Scientist: The target is a YdhG-like domain-containing protein from Alphaproteobacteria, possibly just one domain of it, and the binder is a 94-residue minibinder.

Target sequence: MTEKHPTLDVIETYPDPVRNRLMQLRGLILETALKSEHVGEVQETLKWGQPSFLTVKPKSGTTIRIDKDTSDLGDVALYVNCQTSLVSDWRALYPHIEFGGNRSVHFKAEDPLPENEIYQMISMALTYHVKKR

Starting binder: MSKKERNEKFREVMREFAEDAKEAAEKEPSKNSATLYPIDVGDVGPISVKGVSLEDFRLVIEASIKRAVSKGLPRLDAINVFDDLDEEYERQTQ

Structure prediction before any mutation:
Amino acid sequence: MTEKHPTLDVIETYPDPVRNRLMQLRGLILETALKSEHVGEVQETLKWGQPSFLTVKPKSGTTIRIDKDTSDLGDVALYVNCQTSLVSDWRALYPHIEFGGNRSVHFKAEDPLPENEIYQMISMALTYHVKKR
Amino acid sequence: MSKKERNEKFREVMREFAEDAKEAAEKEPSKNSATLYPIDVGDVGPISVKGVSLEDFRLVIEASIKRAVSKGLPRLDAINVFDDLDEEYERQTQ
């Protein structure tokens, strides 16, 4: 049994279905990191009280944050640095998914998560700084 | 809150952030140096941060997020703005 992370404590404060979807997003992030040959150590931590996932050895990508969505775009969201091209690239790949500005992707808790698309988006974030040859 | 009002509040927050960072550098100098370009805060120009350790910078960010919220800015907006700056400061200094 692994030791409980502070991110789990935060996620568990939310009622279902938000809690369940945030747990699913967390699992997808960690699974994507484990499966990617370009991603090494990922640090799961709270930044400013928000569940955050950082690539640290190597710094292969950019930070992913997840939280309850307080906008009218969805119920849960994944946030990235708005100075990246990630959301622009994601929007071109997945026109059916709801994005916010240049920094977020949103999901309704009543719908199943589109796991294949989310896996790809997470992979792009976690390898954002990897040079492609 | 109107976009104009939001941007004026962020302008105040960013000014105070820069002042707090300068004060932190005076109390416990570091060799770090960075130029930061805040996004989604209206017409705020670049901010030069010199002499602040990453640890102290994060304390200044935490205070700035609290100040933004106390001025009525949404917590998520403040986090998005300042986490971008944290990531960039780390990139330029570490």

Where do they meet?

Colleague: At a patch of target strands and loops bearing aromatic W48 and Y79, basic K47, R65 and R103, and polar residues such as Q50 and N81. All structures here are predicted, and each outcome comes from comparing computed interfaces, not from measurement.

Scientist: The first round makes I65→M in binder helix 2, with N80→Y, D84→Q and E87→L in helix 3. On the target, I65 touches W48, N80 bonds to R65 and R103, D84 pairs with R103, and E87 bonds to T62 and N81. What happens?

Colleague: Predicted binding is far weaker, with no reliable pose. Losing several polar links may explain it, but no single replacement can be blamed.

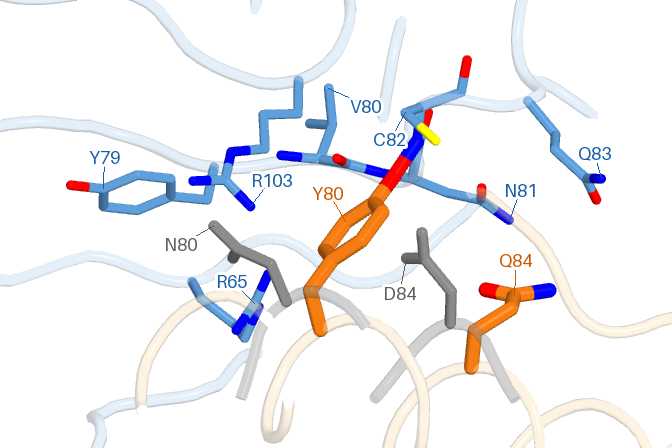
N80→Y and D84→Q near target R65, N81 and R103, with old side chains gray, new ones orange and target residues blue. Here and below, any dashes link polar atoms that lie close in one sampled model; the text counts only contacts that most of the models share.

Scientist: What about I65→M alone, where the starting isoleucine rests against target W48?

Colleague: It is disfavored by the calculation. Methionine still reaches W48, but branched, less flexible isoleucine may fit the ring better.

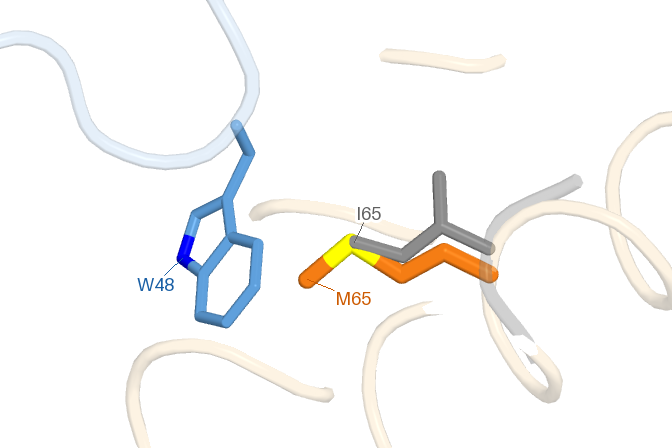
I65→M beside target W48.

Scientist: Next is I39→P, in a binder loop touching target C82 and Q83.

Colleague: Predicted binding is stronger, making this the best design so far. Proline keeps the C82 contact, and binder D84 gains a hydrogen bond to that residue's backbone. Proline may help by stiffening the loop.

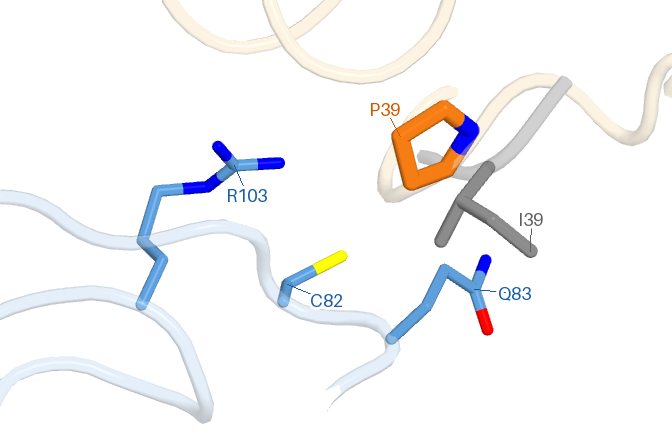
I39→P near target C82 and Q83.

Scientist: Onto that go E62→N, K71→Y, L76→Q and N80→D. In helix 2, E62 touches target W48 and K71 has no steady partner. In helix 3, L76 meets target Y79, and N80 bonds to R65 and R103.

Colleague: The calculation favors the set, and all four carry forward. D80 forms salt bridges with both target arginines, while Q76 keeps Y79 and adds a hydrogen bond to target Q50. N62 still touches W48, and Y71 makes no lasting contact. Charge pairing plausibly helps, though this round isolates nothing.

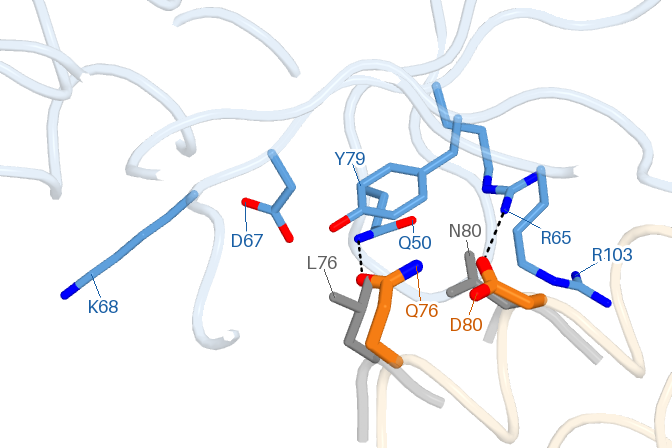
N80→D and L76→Q near target Q50, R65, Y79 and R103.

Scientist: And Q76→L alone, removing the glutamine that meets target Q50 and Y79?

Colleague: Predicted binding is weaker. Leucine keeps Y79 but cannot hydrogen-bond to Q50, and binder D40 loses its salt bridge to target R103. Those losses probably matter in this background.

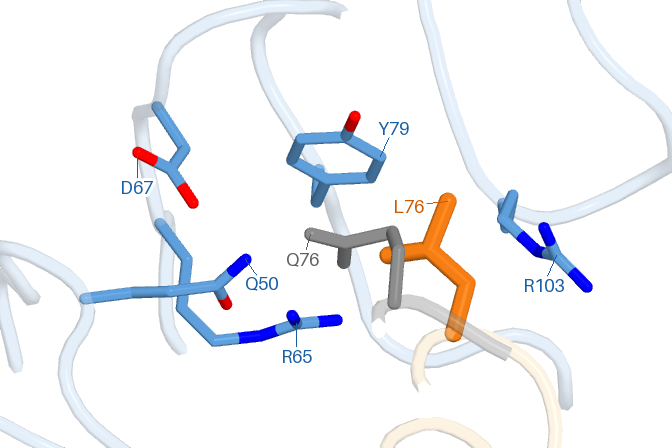
Q76→L near target Q50 and Y79.

Scientist: How does Q76→M fare, replacing that same glutamine?

Colleague: It is strongly disfavored by the calculation. Methionine touches target Y79 and makes a backbone hydrogen bond with R103, but the Q50 bond disappears. So do the salt bridges from binder D40 to R103 and binder D80 to R65, suggesting a wider disturbance.

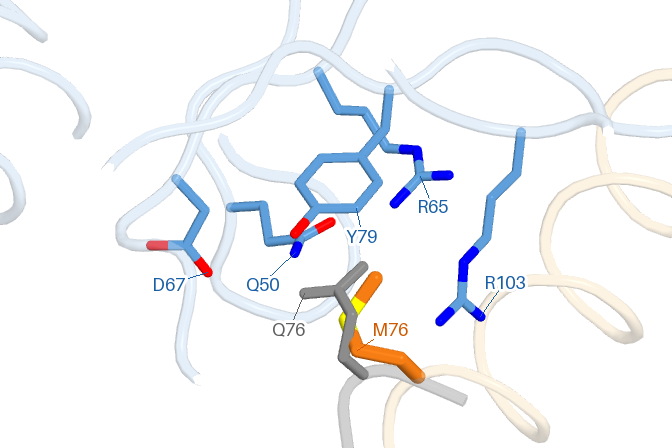
Q76→M near target Q50, R65, Y79 and R103.

Scientist: The next round combines E26→K, N62→E, K66→E and Q76→L. E26 in helix 1 and K66 in helix 2 lack steady contacts, N62 touches target W48, and Q76 meets target Q50 and Y79.

Colleague: Predicted binding is stronger, and this becomes the best design so far. E62 lies against target W48, and L76 against Y79 and R103. Since Q76→L alone is disfavored, the gain presumably comes from the other replacements or the combination. The contacts don't settle which.

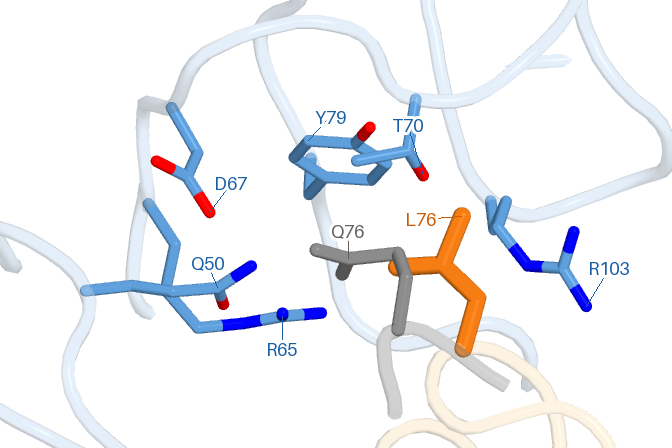
Q76→L near target Q50, Y79 and R103.

Scientist: From there, what does L76→V do to the leucine's hold on target Y79 and R103?

Colleague: The calculation strongly disfavors it. Valine touches both residues too, so the contacts don't explain the drop. Its shorter, beta-branched side chain may suit this helical position poorly.

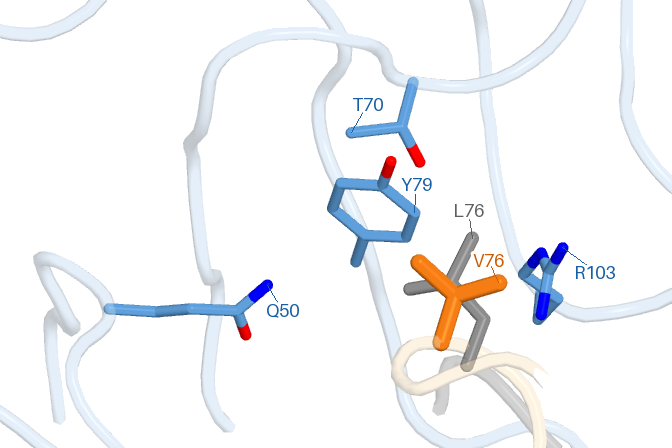
L76→V beside target Y79 and R103.

Scientist: Now R58→K in helix 2, with D80→H, D84→K and D86→E in helix 3. R58 and D86 both touch target W48 near K47, which pairs with D86. D80 pairs with target R103, and D84 bonds to target N81.

Colleague: Predicted binding is much weaker, and the binder cannot be placed with confidence. Removing two acids and adding a lysine opposite a basic surface is a likely cause.

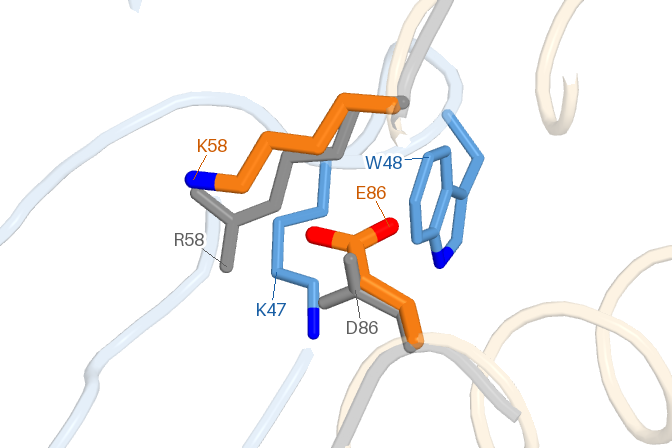
D86→E and R58→K near target K47 and W48, with the variant laid onto the earlier design's pose.

Scientist: What of E62→K, L76→R, D83→L and E87→R? On the target, E62 touches W48, L76 meets Y79 and R103, D83 bonds to W48 and R65, and E87 bonds to T62 and N81.

Colleague: This set is heavily disfavored by the calculation, and no dependable pose emerges. Three new positive charges may repel the site, while leucine cannot reproduce D83's polar bonds.

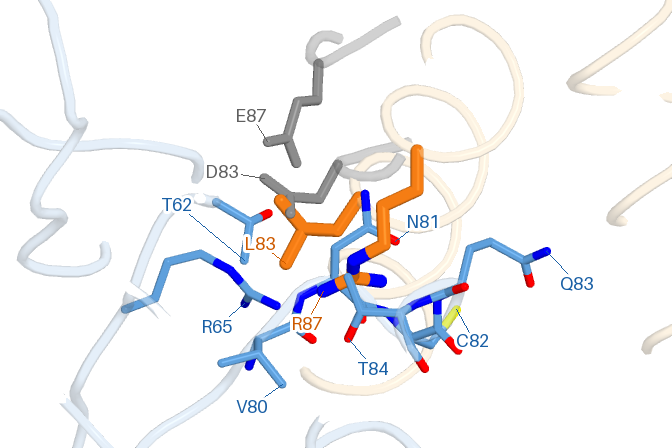
D83→L and E87→R near target T62, R65 and N81, with the variant laid onto the earlier design's pose.

Scientist: Then comes D80→N alone. The aspartate touches target C82 and pairs with R103.

Colleague: Predicted binding weakens. Asparagine hydrogen-bonds to target R65 and, through backbone, to R103, but binder positions 80 and 77 both lose their salt bridges to R103. Since the two side chains are similar in size, charge probably makes the difference.

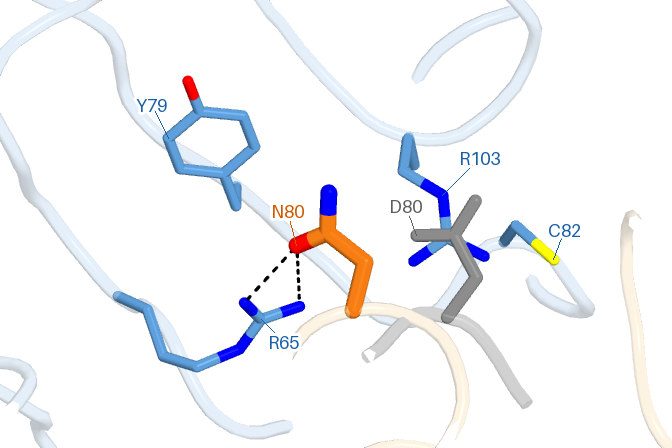
D80→N near target R65, C82 and R103.

Scientist: And E62→K by itself, where glutamate lies against target W48?

Colleague: Predicted binding is far weaker. Lysine only grazes W48, and binder L76 and D84 lose contact with target R103 and Q83, respectively. A positive charge may be unwelcome near this basic site.

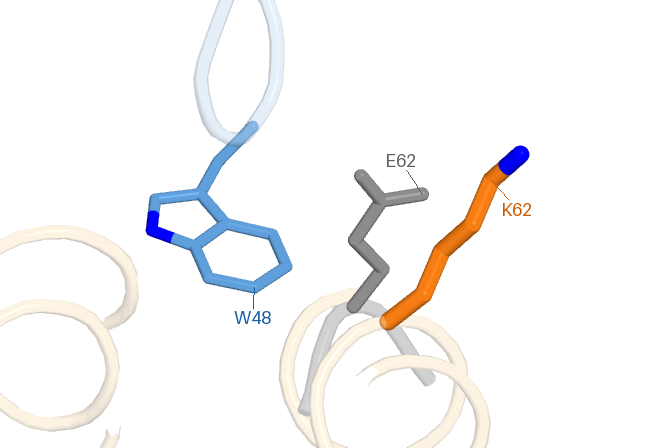
E62→K beside target W48.

Scientist: Next are L76→G, D77→T, D84→G and D86→S, all in helix 3. The old residues meet target Y79, R103, N81 and K47, respectively.

Colleague: The calculation strongly disfavors them and finds no convincing arrangement. Three acids and a hydrophobic contact are removed together, and two glycines could also loosen the helix.

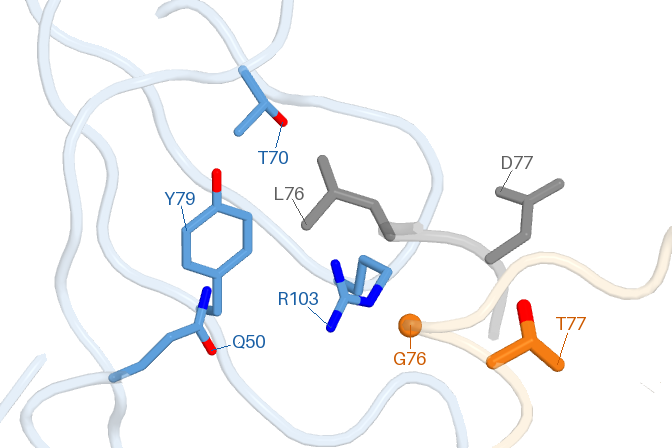
L76→G and D77→T near target Y79 and R103.

Scientist: How about I61→R, L76→V, D77→L and D83→G? I61, in helix 2, touches target W48, as does D83, which also pairs with target R65. L76 and D77 both contact target R103.

Colleague: Predicted binding is much weaker, leaving the pose uncertain. L76→V is already costly alone, and the others may compound it by disrupting W48's surroundings and removing salt bridges.

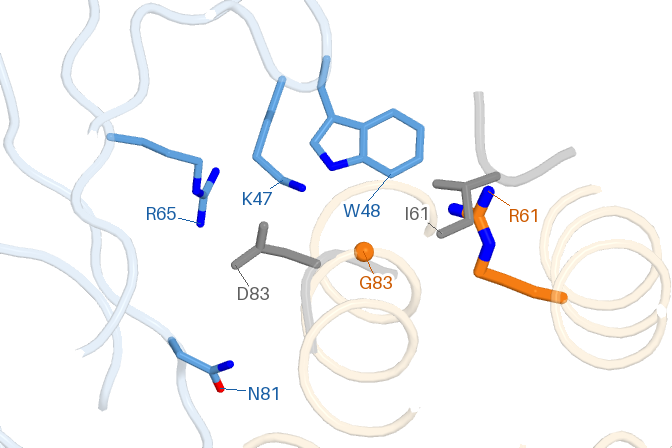
D83→G and I61→R near target W48 and R65.

Scientist: What follows from I79→T, where helix 3 rests on target W48?

Colleague: It is sharply disfavored by the calculation, with no trustworthy pose. Threonine is smaller and more polar, so hydrophobic cover for the tryptophan seems important here.

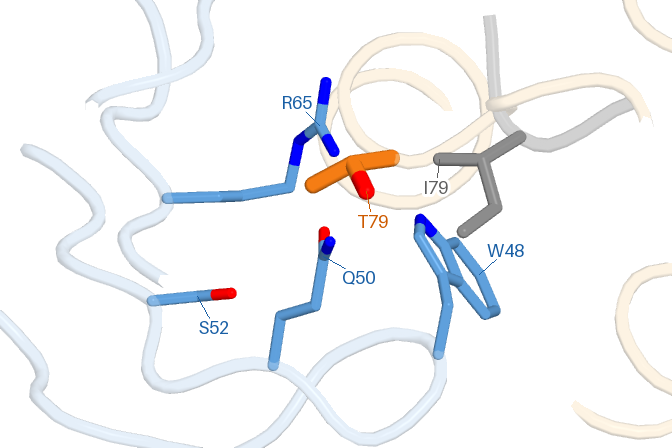
I79→T near target W48 and Q50, with the variant laid onto the earlier design's pose.

Scientist: Another round makes M14→F in helix 1, T35→V in strand 1, E66→D and D80→N. Only D80 has steady target contacts, with C82 and R103.

Colleague: Predicted binding is weaker. N80 again makes hydrogen bonds to target R65 and R103 in place of a salt bridge, and the other three stay out of steady contact. This resembles D80→N alone, which may account for it.

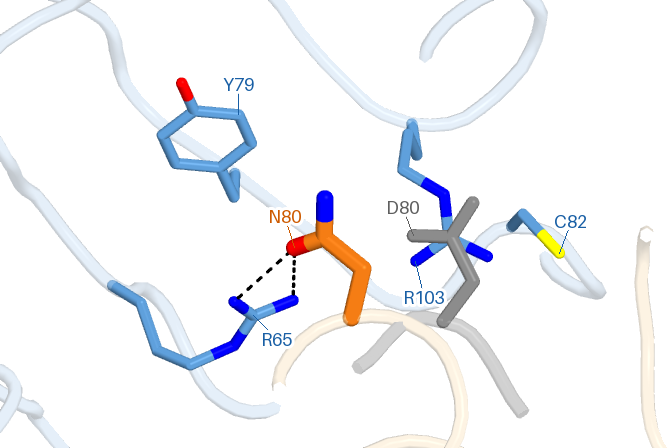
D80→N beside target R65 and R103.

Scientist: Consider I61→A, L76→W, I79→K and D84→S. Both isoleucines touch target W48, L76 meets target Y79 and R103, and D84 meets target N81 and Q83.

Colleague: The calculation strongly disfavors this combination. A61 and K79 still touch W48, with K79 bonding to its backbone. W76 keeps only R103, and S84 hydrogen-bonds to N81 and Q83. These bonds apparently cannot make up for poorer hydrophobic packing and a less acidic face.

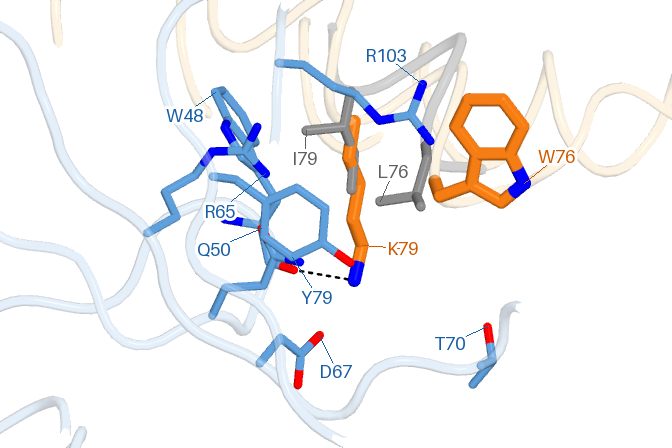
I79→K and L76→W near target W48, Y79 and R103.

Scientist: And P39→V, L76→N, D77→E and D83→S? On the target, P39 touches Q83, L76 meets Y79 and R103, D77 pairs with R103, and D83 bonds to W48 and R65.

Colleague: Predicted binding is far weaker. V39 touches target C82, N76 and E77 lack steady partners, and S83 merely rests against R65. Binder R58 and E62 also lose W48, so the cost is probably spread across the site.

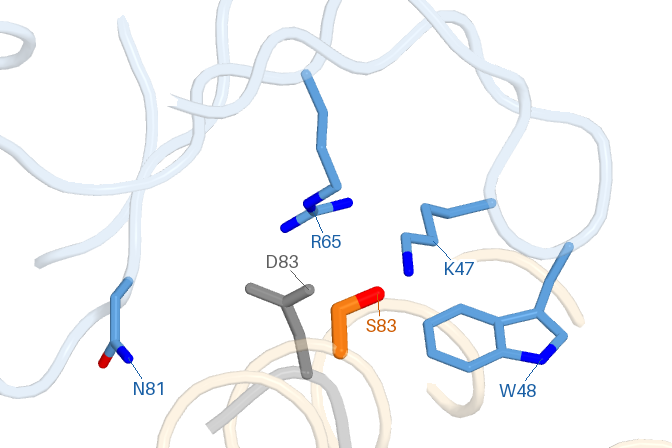
D83→S near target W48 and R65.

Scientist: What about A63→E, L76→Q, D77→E and D80→F? A63, in helix 2, has no steady partner, while the other three all contact target R103.

Colleague: They are strongly disfavored by the calculation, and the binder shifts. Q76 bonds to target T70, F80 lies against target Y79 and R103, and neither new glutamate holds a contact. Losing the salt bridges from positions 77 and 80 is a plausible cause.

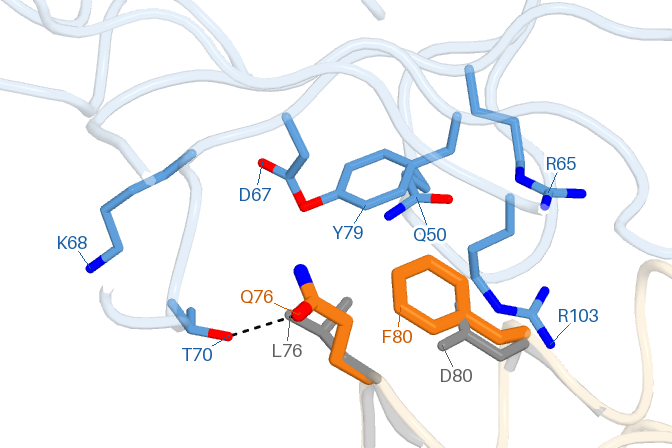
L76→Q and D80→F near target T70, Y79 and R103, with the old binder laid onto the new pose.

Scientist: Which design is best overall?

Colleague: The one from round seven, whose net replacements are E26→K, I39→P, K66→E, K71→Y and N80→D. Its interface is modelled confidently, and its predicted binding is far stronger than the starting binder's.

Its sequence: MSKKERNEKFREVMREFAEDAKEAAKKEPSKNSATLYPPDVGDVGPISVKGVSLEDFRLVIEASIERAVSYGLPRLDAIDVFDDLDEEYERQTQ

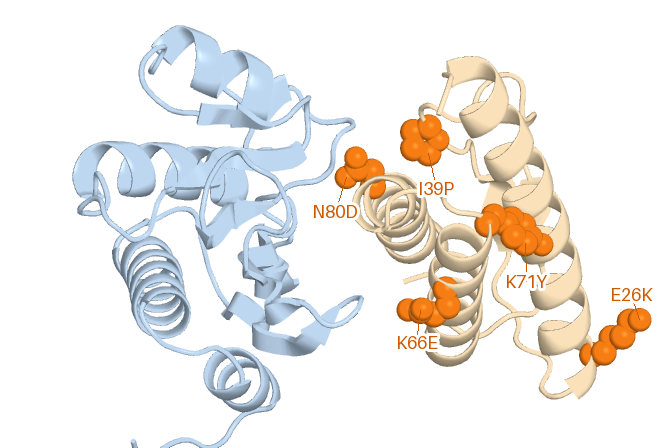
The whole final complex, with the target pale blue, the binder pale orange and side chains that differ from the start as orange spheres.

Scientist: So what does this target want from a binder?

Colleague: The predictions favor hydrophobic packing around target W48, from binder I61, I65 and I79, with single replacements supporting isoleucine at 65 and especially 79. Nearby, position 62 does much better with glutamate than lysine.

They also favor an acidic helix 3. Binder D77 and D80 pair with target R103, D83 with target R65, and D86 with target K47, while D84 and E87 hydrogen-bond to target N81. Only D80 is tested alone, so the case for the others rests on contacts and grouped replacements.

At binder position 76, beside target Y79, the best design has leucine, although glutamine beats it in the one direct comparison. In the loop, proline is favored over isoleucine at 39. The predictions argue against valine or methionine at 76, threonine at 79, and stripping acids from, or adding positive charge to, the binding face.